# Substitutions in a minibinder against a Rothia helicase

The target was a helicase from Rothia, possibly a single domain of it: MPFMSQDLTVPVYPLTSDEILVHLDQEGIGYNDFLPMYLTHSKCLPFTEIGNLTVRIATLAEFGFTRPVEFPELLKGIESQGYSACPPTTGFYLRMMLSDQNQSTDSVLSAGRTPQGAINVLTQKFTEEFEVPRMLYLRNVDGKLWLRASRFTDDYEHPLDSVFAVLVATKF

The starting design was a 70-residue minibinder: PFYLDFEPPKSPEEEALQKRNTRALIAKAQREIGPKNPVSDAELRQMSLAQLRVLAVALVRTYAEMKRQQ

Predicted structure:
Amino acid sequence: MPFMSQDLTVPVYPLTSDEILVHLDQEGIGYNDFLPMYLTHSKCLPFTEIGNLTVRIATLAEFGFTRPVEFPELLKGIESQGYSACPPTTGFYLRMMLSDQNQSTDSVLSAGRTPQGAINVLTQKFTEEFEVPRMLYLRNVDGKLWLRASRFTDDYEHPLDSVFAVLVATKF
Amino acid sequence: PFYLDFEPPKSPEEEALQKRNTRALIAKAQREIGPKNPVSDAELRQMSLAQLRVLAVALVRTYAEMKRQQ
């Protein structure tokens, strides 16, 4: 099925990085080594209150980009439309809400480019160092759900058909 | 311009694919950097996936530093 844009209400609540990892293990959700690196980073600020986020999930083409886009330009373009980058741990809560995510069309885990079928959760980078993971993303690979983190240089061009979740609103 | 998402391979076929992709990434990084003594394609084909990944990170780190200084 082709991807269709959607808005989703995502309940959020305070969890430590350890509690998030325990939750993932309990739910049988896979993660790569970059996920704990992301979650334990000092700038990965957790939610401190119970609330709801409204996120919009769409391809970059649907957000109005006309060619593959580098991360700084992507962030500026999203912000110019009145959206925001998500808080850093949003991907975990989104993962919990999307048990019915469509399976990726391929099962390749590491191809040096944006994975097929990923929902990328737009967040601000923590540092200029590319080795520090920059975003969480969600995949369904052969029926297994994943929450993963990605690394890329600022000049990596995200494809137009890549899917991003961006922040529309918060209610705490 | 580089995307680095390293995974343990689940099969020999996946490992071979990951090695090919990492060698391609290294070759691209070396073209961008222009090192005095690039690792040749033949040398890269002899390296394990773990060795390729260490080299790839080192080269992309060098690349990123060069771009920040421009």
């Amino acid at each position: 099925m082709p991807f269709m844009s959607q808005d989703l209400t995502v309940p959020v609540y305070p969890l430590t990085s350890d509690e998030i990892l325990v939750h993932l293990d309990q739910e049988g959700i896979g993660y790569n080594d970059f996920l704990p690196m992301y979650l334990t980073h000092s700038k990965c600020l957790p939610f401190t209150e119970i609330g709801n986020l409204t996120v919009r999930i769409a391809t970059l083409a649907e957000f109005g980009f006309t060619r593959p886009v580098e991360f700084p330009e992507l962030l500026k373009g999203i912000e110019s439309q009145g959206y925001s980058a998500c808080p850093p741990t949003t991907g975990f809560y989104l993962r919990m809400m999307l048990s019915d995510q469509n399976q990726s069309t391929d099962s390749v885990l590491s191809a040096g480019r944006t994975p097929q079928g990923a929902i990328n959760v737009l967040t601000q980078k923590f540092t200029e160092e590319f080795e520090v993971p920059r975003m969480l993303y969600l995949r369904n690979v052969d029926g297994k759900l994943w929450l993963r983190a990605s690394r890329f240089t600022d000049d990596y061009e995200h494809p137009l058909d890549s899917v991003f979740a961006v922040l529309v609103a918060t209610k705490f | 311009p580089f995307y680095l998402d390293f995974e343990p391979p689940k099969s020999p076929e996946e490992e071979a694919l990951q090695k090919r992709n990492t060698r391609a990434l290294i070759a691209k990084a070396q073209r961008e950097i222009g090192p005095k003594n690039p690792v040749s394609d033949a040398e890269l084909r002899q390296m394990s996936l773990a060795q390729l990944r260490v080299l790839a990170v080192a080269l992309v780190r060098t690349y990123a530093e060069m771009k920040r200084q421009q």

All structures and binding changes described here were predicted computationally, and none was measured in the laboratory.

1. The first round made the substitution F2L in the starting design, which served as the working design. Binder F2, in the N-terminal loop, lay against target T153 and hydrogen-bonded to it through the backbone. The variant was expected to be a much weaker binder and was discarded. It could not be placed reliably on the target. Leucine offers the same backbone groups, so the aromatic ring may have been needed to hold them in position.

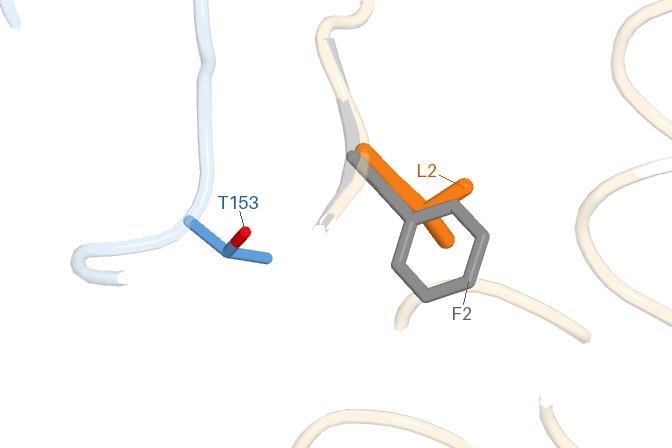
F2L is shown beside target T153, with the old side chain gray, the new one orange and target residues blue. Each close-up shows one of several predicted models, with close polar atoms joined by dashes; the text counts only contacts that most of the models share.

2. F2T and D5I were introduced together. Binder F2 contacted target T153, while binder D5 hydrogen-bonded to target N32, S110 and Y137 and formed a salt bridge with R148. Predicted binding was greatly reduced, and neither substitution was kept. No dependable binding arrangement emerged. Losing either the ring or the carboxylate could have been responsible.

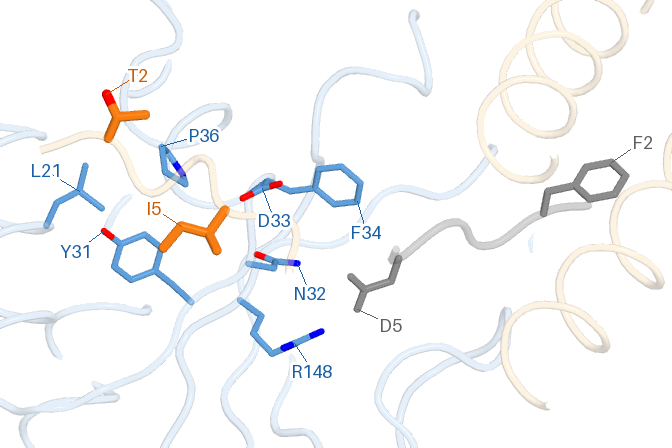
F2T and D5I are overlaid on the earlier design's pose, near target N32, F34 and R148.

3. L4Q altered a binder loop residue that rested on target F130 and shared a backbone hydrogen bond with target R151. The substitution was predicted to destabilize the complex severely and was dropped. The binder's placement became uncertain, probably because a polar amide was a poor partner for the nonpolar face of a phenylalanine.

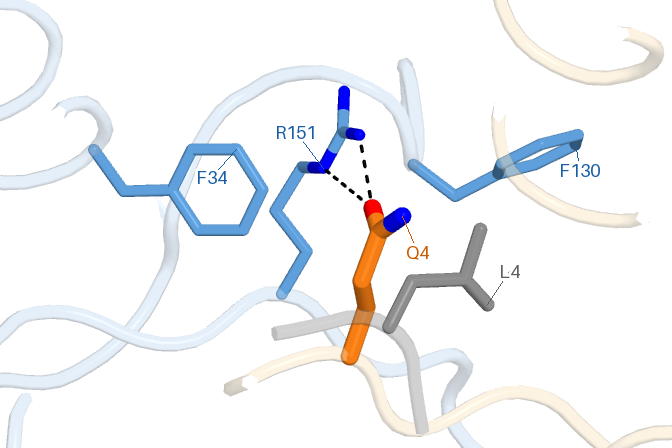
L4Q is shown with target F34, F130 and R151.

4. Q18M changed a residue in the binder's first helix that lay against target S110. Predicted binding was improved, and this variant became the working design. The methionine packed against target L109 instead. A flexible, nonpolar side chain plausibly suited the neighborhood of that leucine better than an amide did.

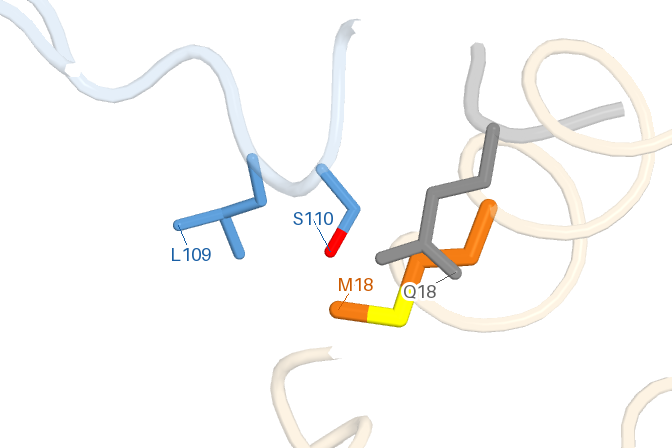
Q18M is shown with target L109 and S110.

5. F2N placed a small amide where the binder's phenylalanine met target T153. This variant was expected to be a far weaker binder than the working design and was set aside. Its position on the target was unresolved. Since neither leucine nor asparagine had substituted for F2, the site appeared to favor a large, flat, nonpolar side chain.

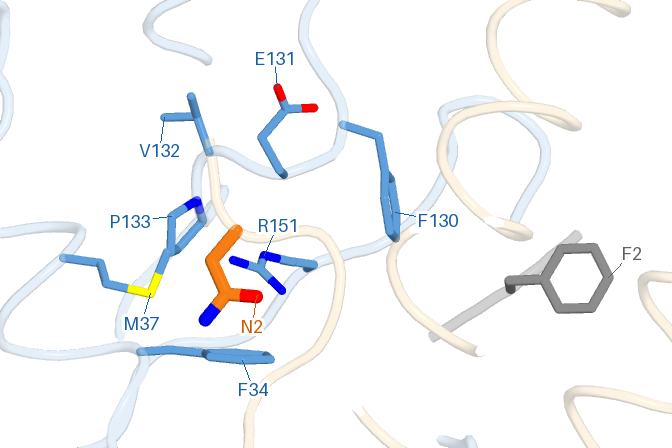
F2N is overlaid on the earlier design's pose, near target F34, M37, F130, P133 and R151.

6. This round combined Y3A and E7D. Binder Y3 nestled against target G112 through P115, S150, F152 and Y156. Binder E7 touched target L109, formed salt bridges with R139 and R148, and hydrogen-bonded through its backbone to S110. The pair was predicted to destabilize the complex greatly and was not retained. No reliable pose remained. Removing the broadly packed ring was the likelier cause, although the shorter acid was not tested alone.

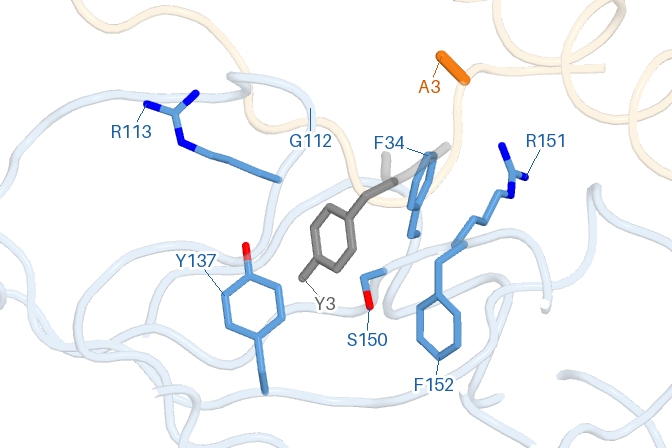
Y3A is overlaid on the earlier design's pose, among target G112, R113, S150 and F152.

7. M18F put a ring in place of the binder methionine that contacted target L109. Predicted binding was essentially unchanged, so the working design kept M18. The phenylalanine leaned on target S110, as the original glutamine had. Nonpolar character may therefore have mattered more here than contact with one particular residue.

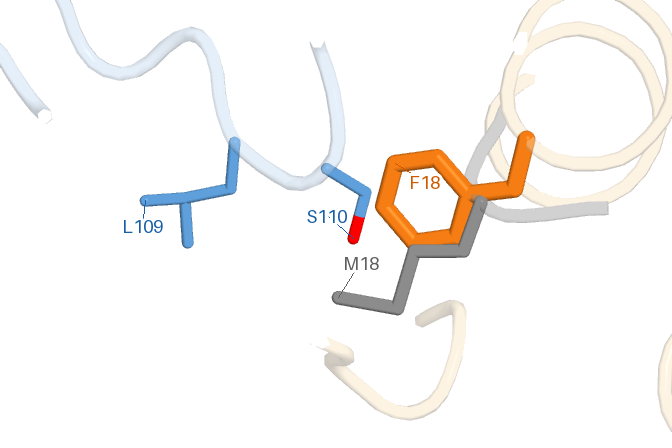
M18F is shown with target L109 and S110.

8. E7K reversed the charge of the binder residue paired with target R139 and R148. Predicted binding fell sharply, and E7 was retained. The lysine still touched target L109 and R148 and hydrogen-bonded to the backbone of V108, but the salt bridges and the backbone bond to S110 were gone. Its positive charge sat close to both arginines, making repulsion a likely contributor.

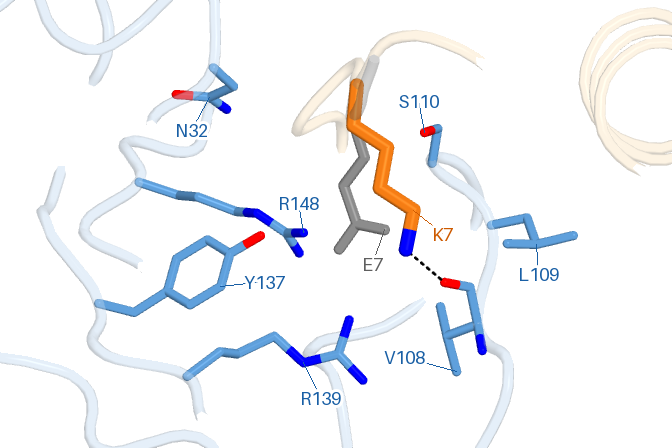
E7K is shown with target V108, L109, S110, R139 and R148.

9. L4Y was paired with R53Y. Binder L4 now contacted both F34 and F130 of the target, whereas binder R53, in the third helix, only grazed target S110. The variant was expected to be a weaker binder and was not carried forward. Binder Y4 kept the backbone bond to target R151 and packed on F130 and R151, but both it and binder F6 lost touch with F34. Binder Y53 made no lasting contact. The larger residue at position 4 may have shifted the loop, though the two effects could not be separated.

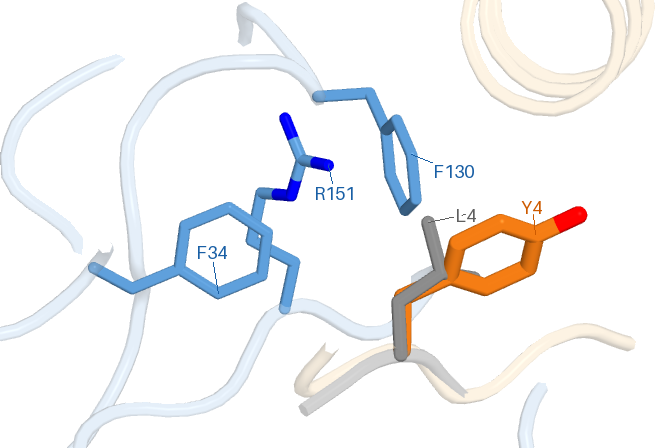
L4Y is shown with target F34, F130 and R151.

10. E7F offered an uncharged ring in place of the binder glutamate beside target L109, R139 and R148. The substitution was predicted to destabilize the complex and was discarded. The ring packed on target V108 and R148, without the salt bridges or the backbone bond to S110. Its bulk may have displaced the loop, while the absence of repulsion could explain a milder penalty than lysine's.

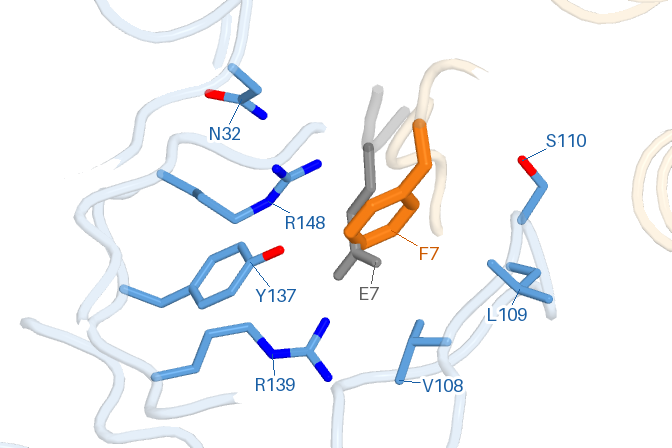
E7F is shown with target V108, L109, S110, R139 and R148.

11. D5L replaced a binder aspartate that, in the current model, packed against target Y137 and hydrogen-bonded to it. A large reduction in binding was predicted, and D5 stayed. The variant had no well-defined position on the target. Leucine resembles aspartate in shape but has no side-chain hydrogen-bond acceptor, which suggested that polarity mattered here.

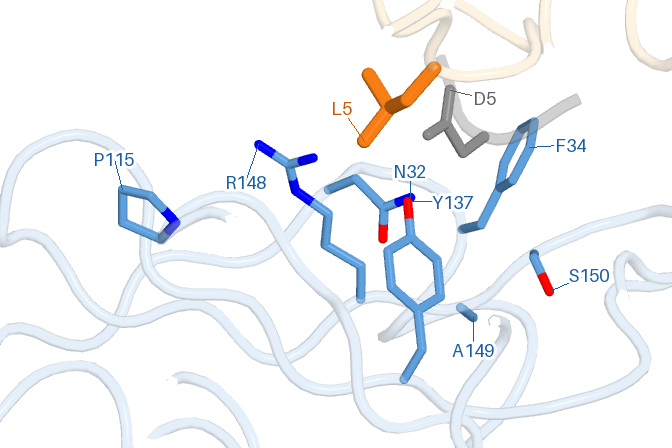
D5L is shown with target N32, Y137, R148 and S150.

12. E7G and P8A trimmed adjacent binder loop residues. E7 carried the salt bridges to target R139 and R148, and P8 rested on target N32 and W146. Together they were predicted to stabilize the complex, and both entered the working design. Binder G7 kept the backbone bond to target S110, which lysine and phenylalanine had lost, while A8 made no persistent contact. Binder P1 reached target Y156, and binder D5 gained a backbone bond to R148. A more flexible loop may have settled better, offsetting the lost salt bridges, but neither substitution could be credited alone.

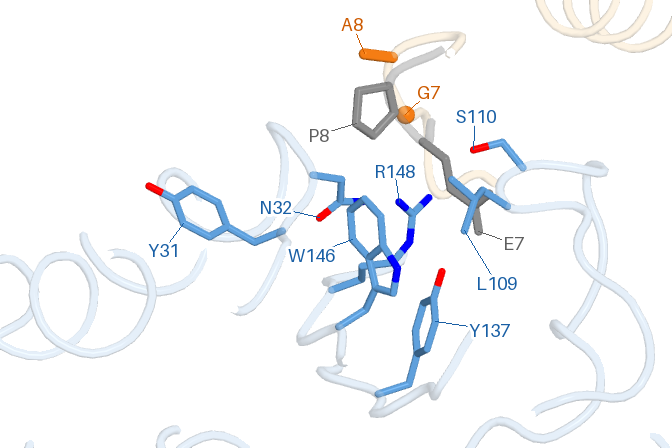
E7G and P8A are shown with target N32, S110, W146 and R148.

13. L4Y was next combined with M18Q. Binder L4 lay against target F34 and F130, and binder M18 now only brushed target S110. Predicted binding was reduced, leaving the working design as it was. Binder Y4 kept the leucine's contacts and added packing on target R151, while Q18 had no stable partner. Binder P1, G7 and Y63 lost contacts with target Y156, S110 and T153, respectively. Reversing the gain of round 4 could have explained the result, although both variants containing Y4 had now fared worse.

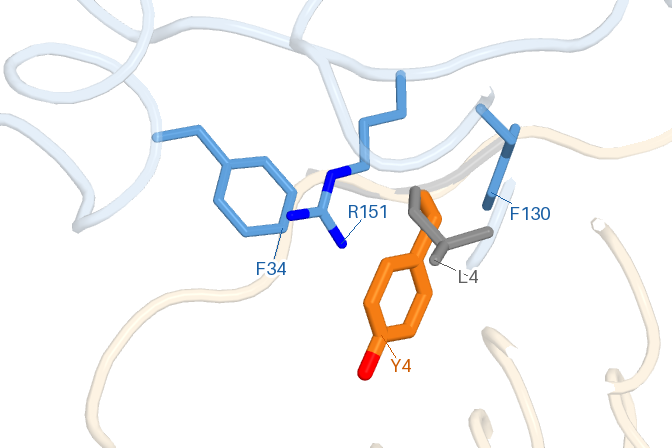
L4Y is shown beside target F34, F130 and R151.

14. D5L was tried again, now in the loop containing G7 and A8. Here binder D5 hydrogen-bonded to target Y137, packed on Y137 and S150, formed a salt bridge with R148, and made backbone bonds to N32 and R148. The variant was expected to be a much weaker binder and was dropped. Again no trustworthy pose was found. The aspartate's hydrogen bond to Y137 had been present in both backgrounds, making it a plausible requirement.

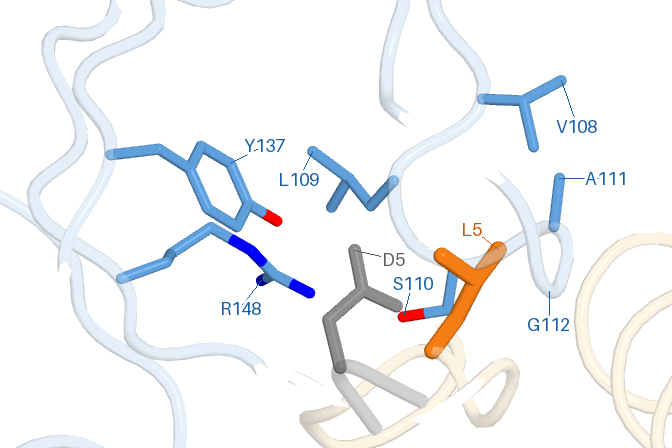
D5L is overlaid on the earlier design's pose, near target S110, Y137 and R148.

15. P1N and F6T were made together. Binder P1 sat against target D155 and Y156, and binder F6 against target F34. Predicted binding was greatly reduced, and neither was kept. Binder N1 gained backbone hydrogen bonds with target T153 and D155 but left Y156. Binder T6 still touched F34 and made a backbone bond to target R148, while binder L4 lost F34 and D5 lost its backbone bonds. The new polar contacts apparently did not compensate for poorer nonpolar packing, though either substitution could have been responsible.

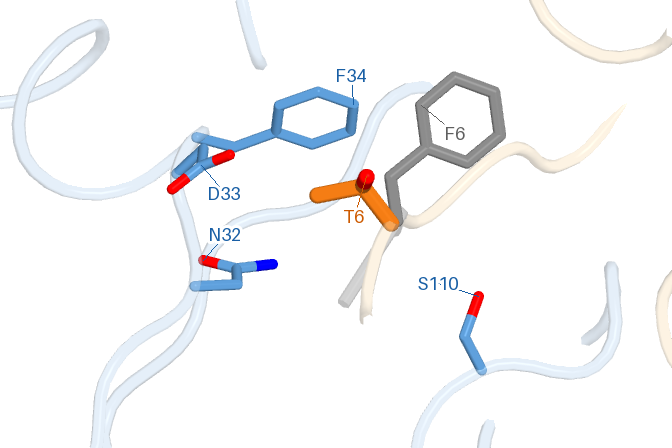
F6T is shown with target N32, D33, F34 and S110.

16. K10G removed a binder loop side chain that lay against target L109 and W146. The substitution was predicted to stabilize the complex and joined the working design. The glycine made no steady contact, but binder M18 regained its packing on target L109. Binder D5 lost its salt bridge and backbone bond to target R148, so these appeared dispensable. Removing the lysine may have freed L109 for the methionine or relaxed the loop.

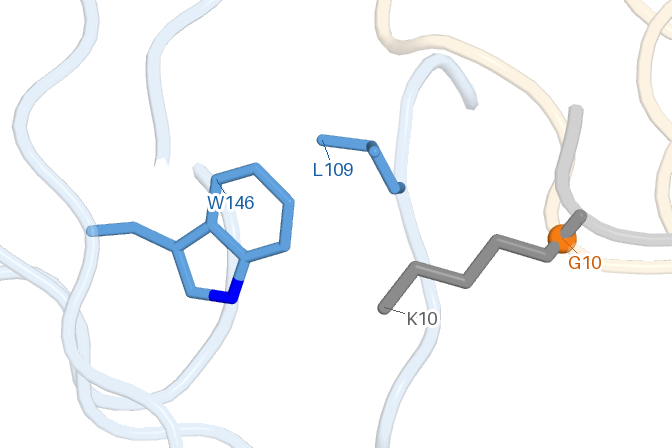
K10G is shown with target L109 and W146.

17. R20A shortened a residue in the binder's first helix that had no regular contact with the target. Predicted binding stayed about the same, and R20 was retained. The alanine made no contact either, consistent with a position outside the interface.

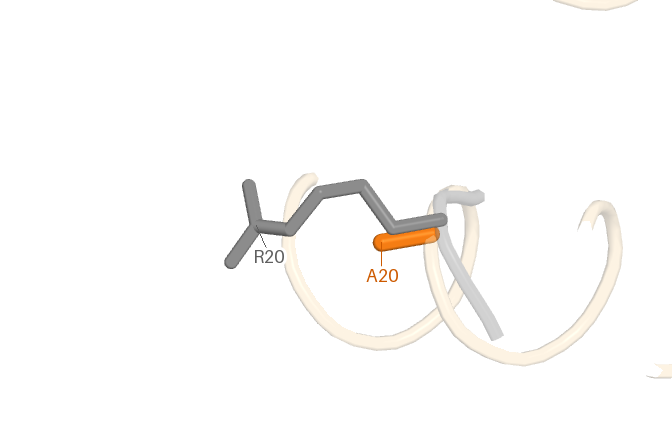
R20A is shown with no target residue near enough to be drawn.

18. A64P changed a residue in the binder's third helix that lightly touched target F130 and T153. The variant was expected to be a weaker binder and was not adopted. The proline made no sustained contact, and binder R68 stopped packing against target E128. Proline lacks the backbone NH used in helical hydrogen bonding, so it probably distorted this part of the helix.

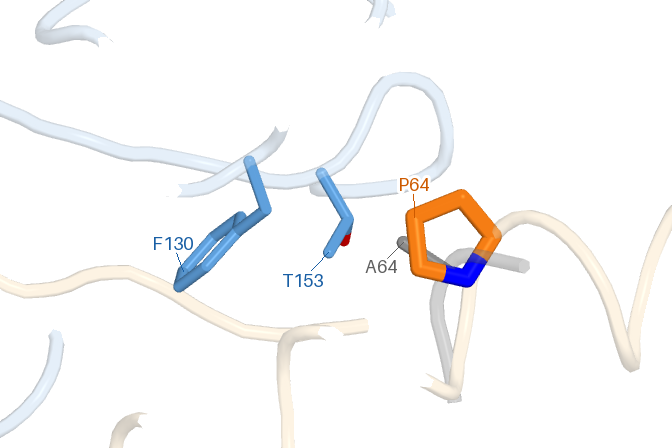
A64P is shown with target F130 and T153.

The best design carried E7G, P8A, K10G and Q18M. It had a confidently modelled interface and was expected to be a much stronger binder than the starting design.

Its sequence was: PFYLDFGAPGSPEEEALMKRNTRALIAKAQREIGPKNPVSDAELRQMSLAQLRVLAVALVRTYAEMKRQQ

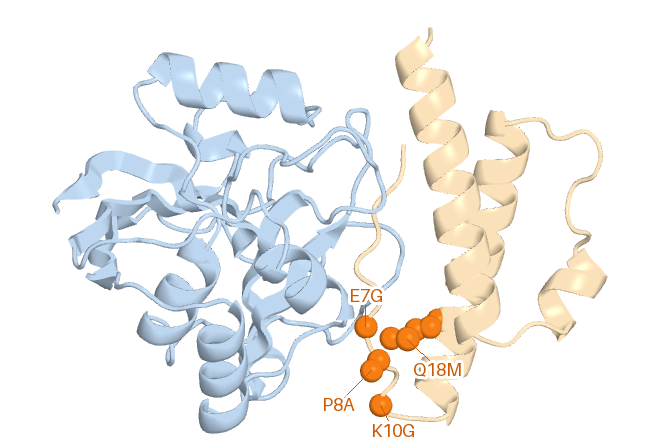
The final complex is shown with the target pale blue, the binder pale orange and the side chains that differ from the start as orange spheres.

The predictions favored a binder anchored by its N-terminal loop, with backbone hydrogen bonds from positions 2 and 4 to target T153 and R151. The preferred side chains were phenylalanine at position 2, leucine at 4 against target F34 and F130, and aspartate at 5 bonded to target Y137. Binder Y3 packed broadly around target G112 through P115 and F152, while binder P1 and F6 covered target Y156 and F34. These appeared worth keeping, although they were changed only in pairs.

Further along, the predictions favored small residues: glycine and alanine together at binder positions 7 and 8, and glycine at 10. Position 18 suited a nonpolar side chain, methionine or phenylalanine, near target L109 and S110. The third helix added contacts that were not tested directly, with binder V60 on target F130, R61 on E131, Y63 on D155 and R68 on E128. The changes to avoid were loss of the ring at binder position 2, a polar amide at 4, a nonpolar residue at 5, a positive charge or bulky ring at 7, and proline at 64.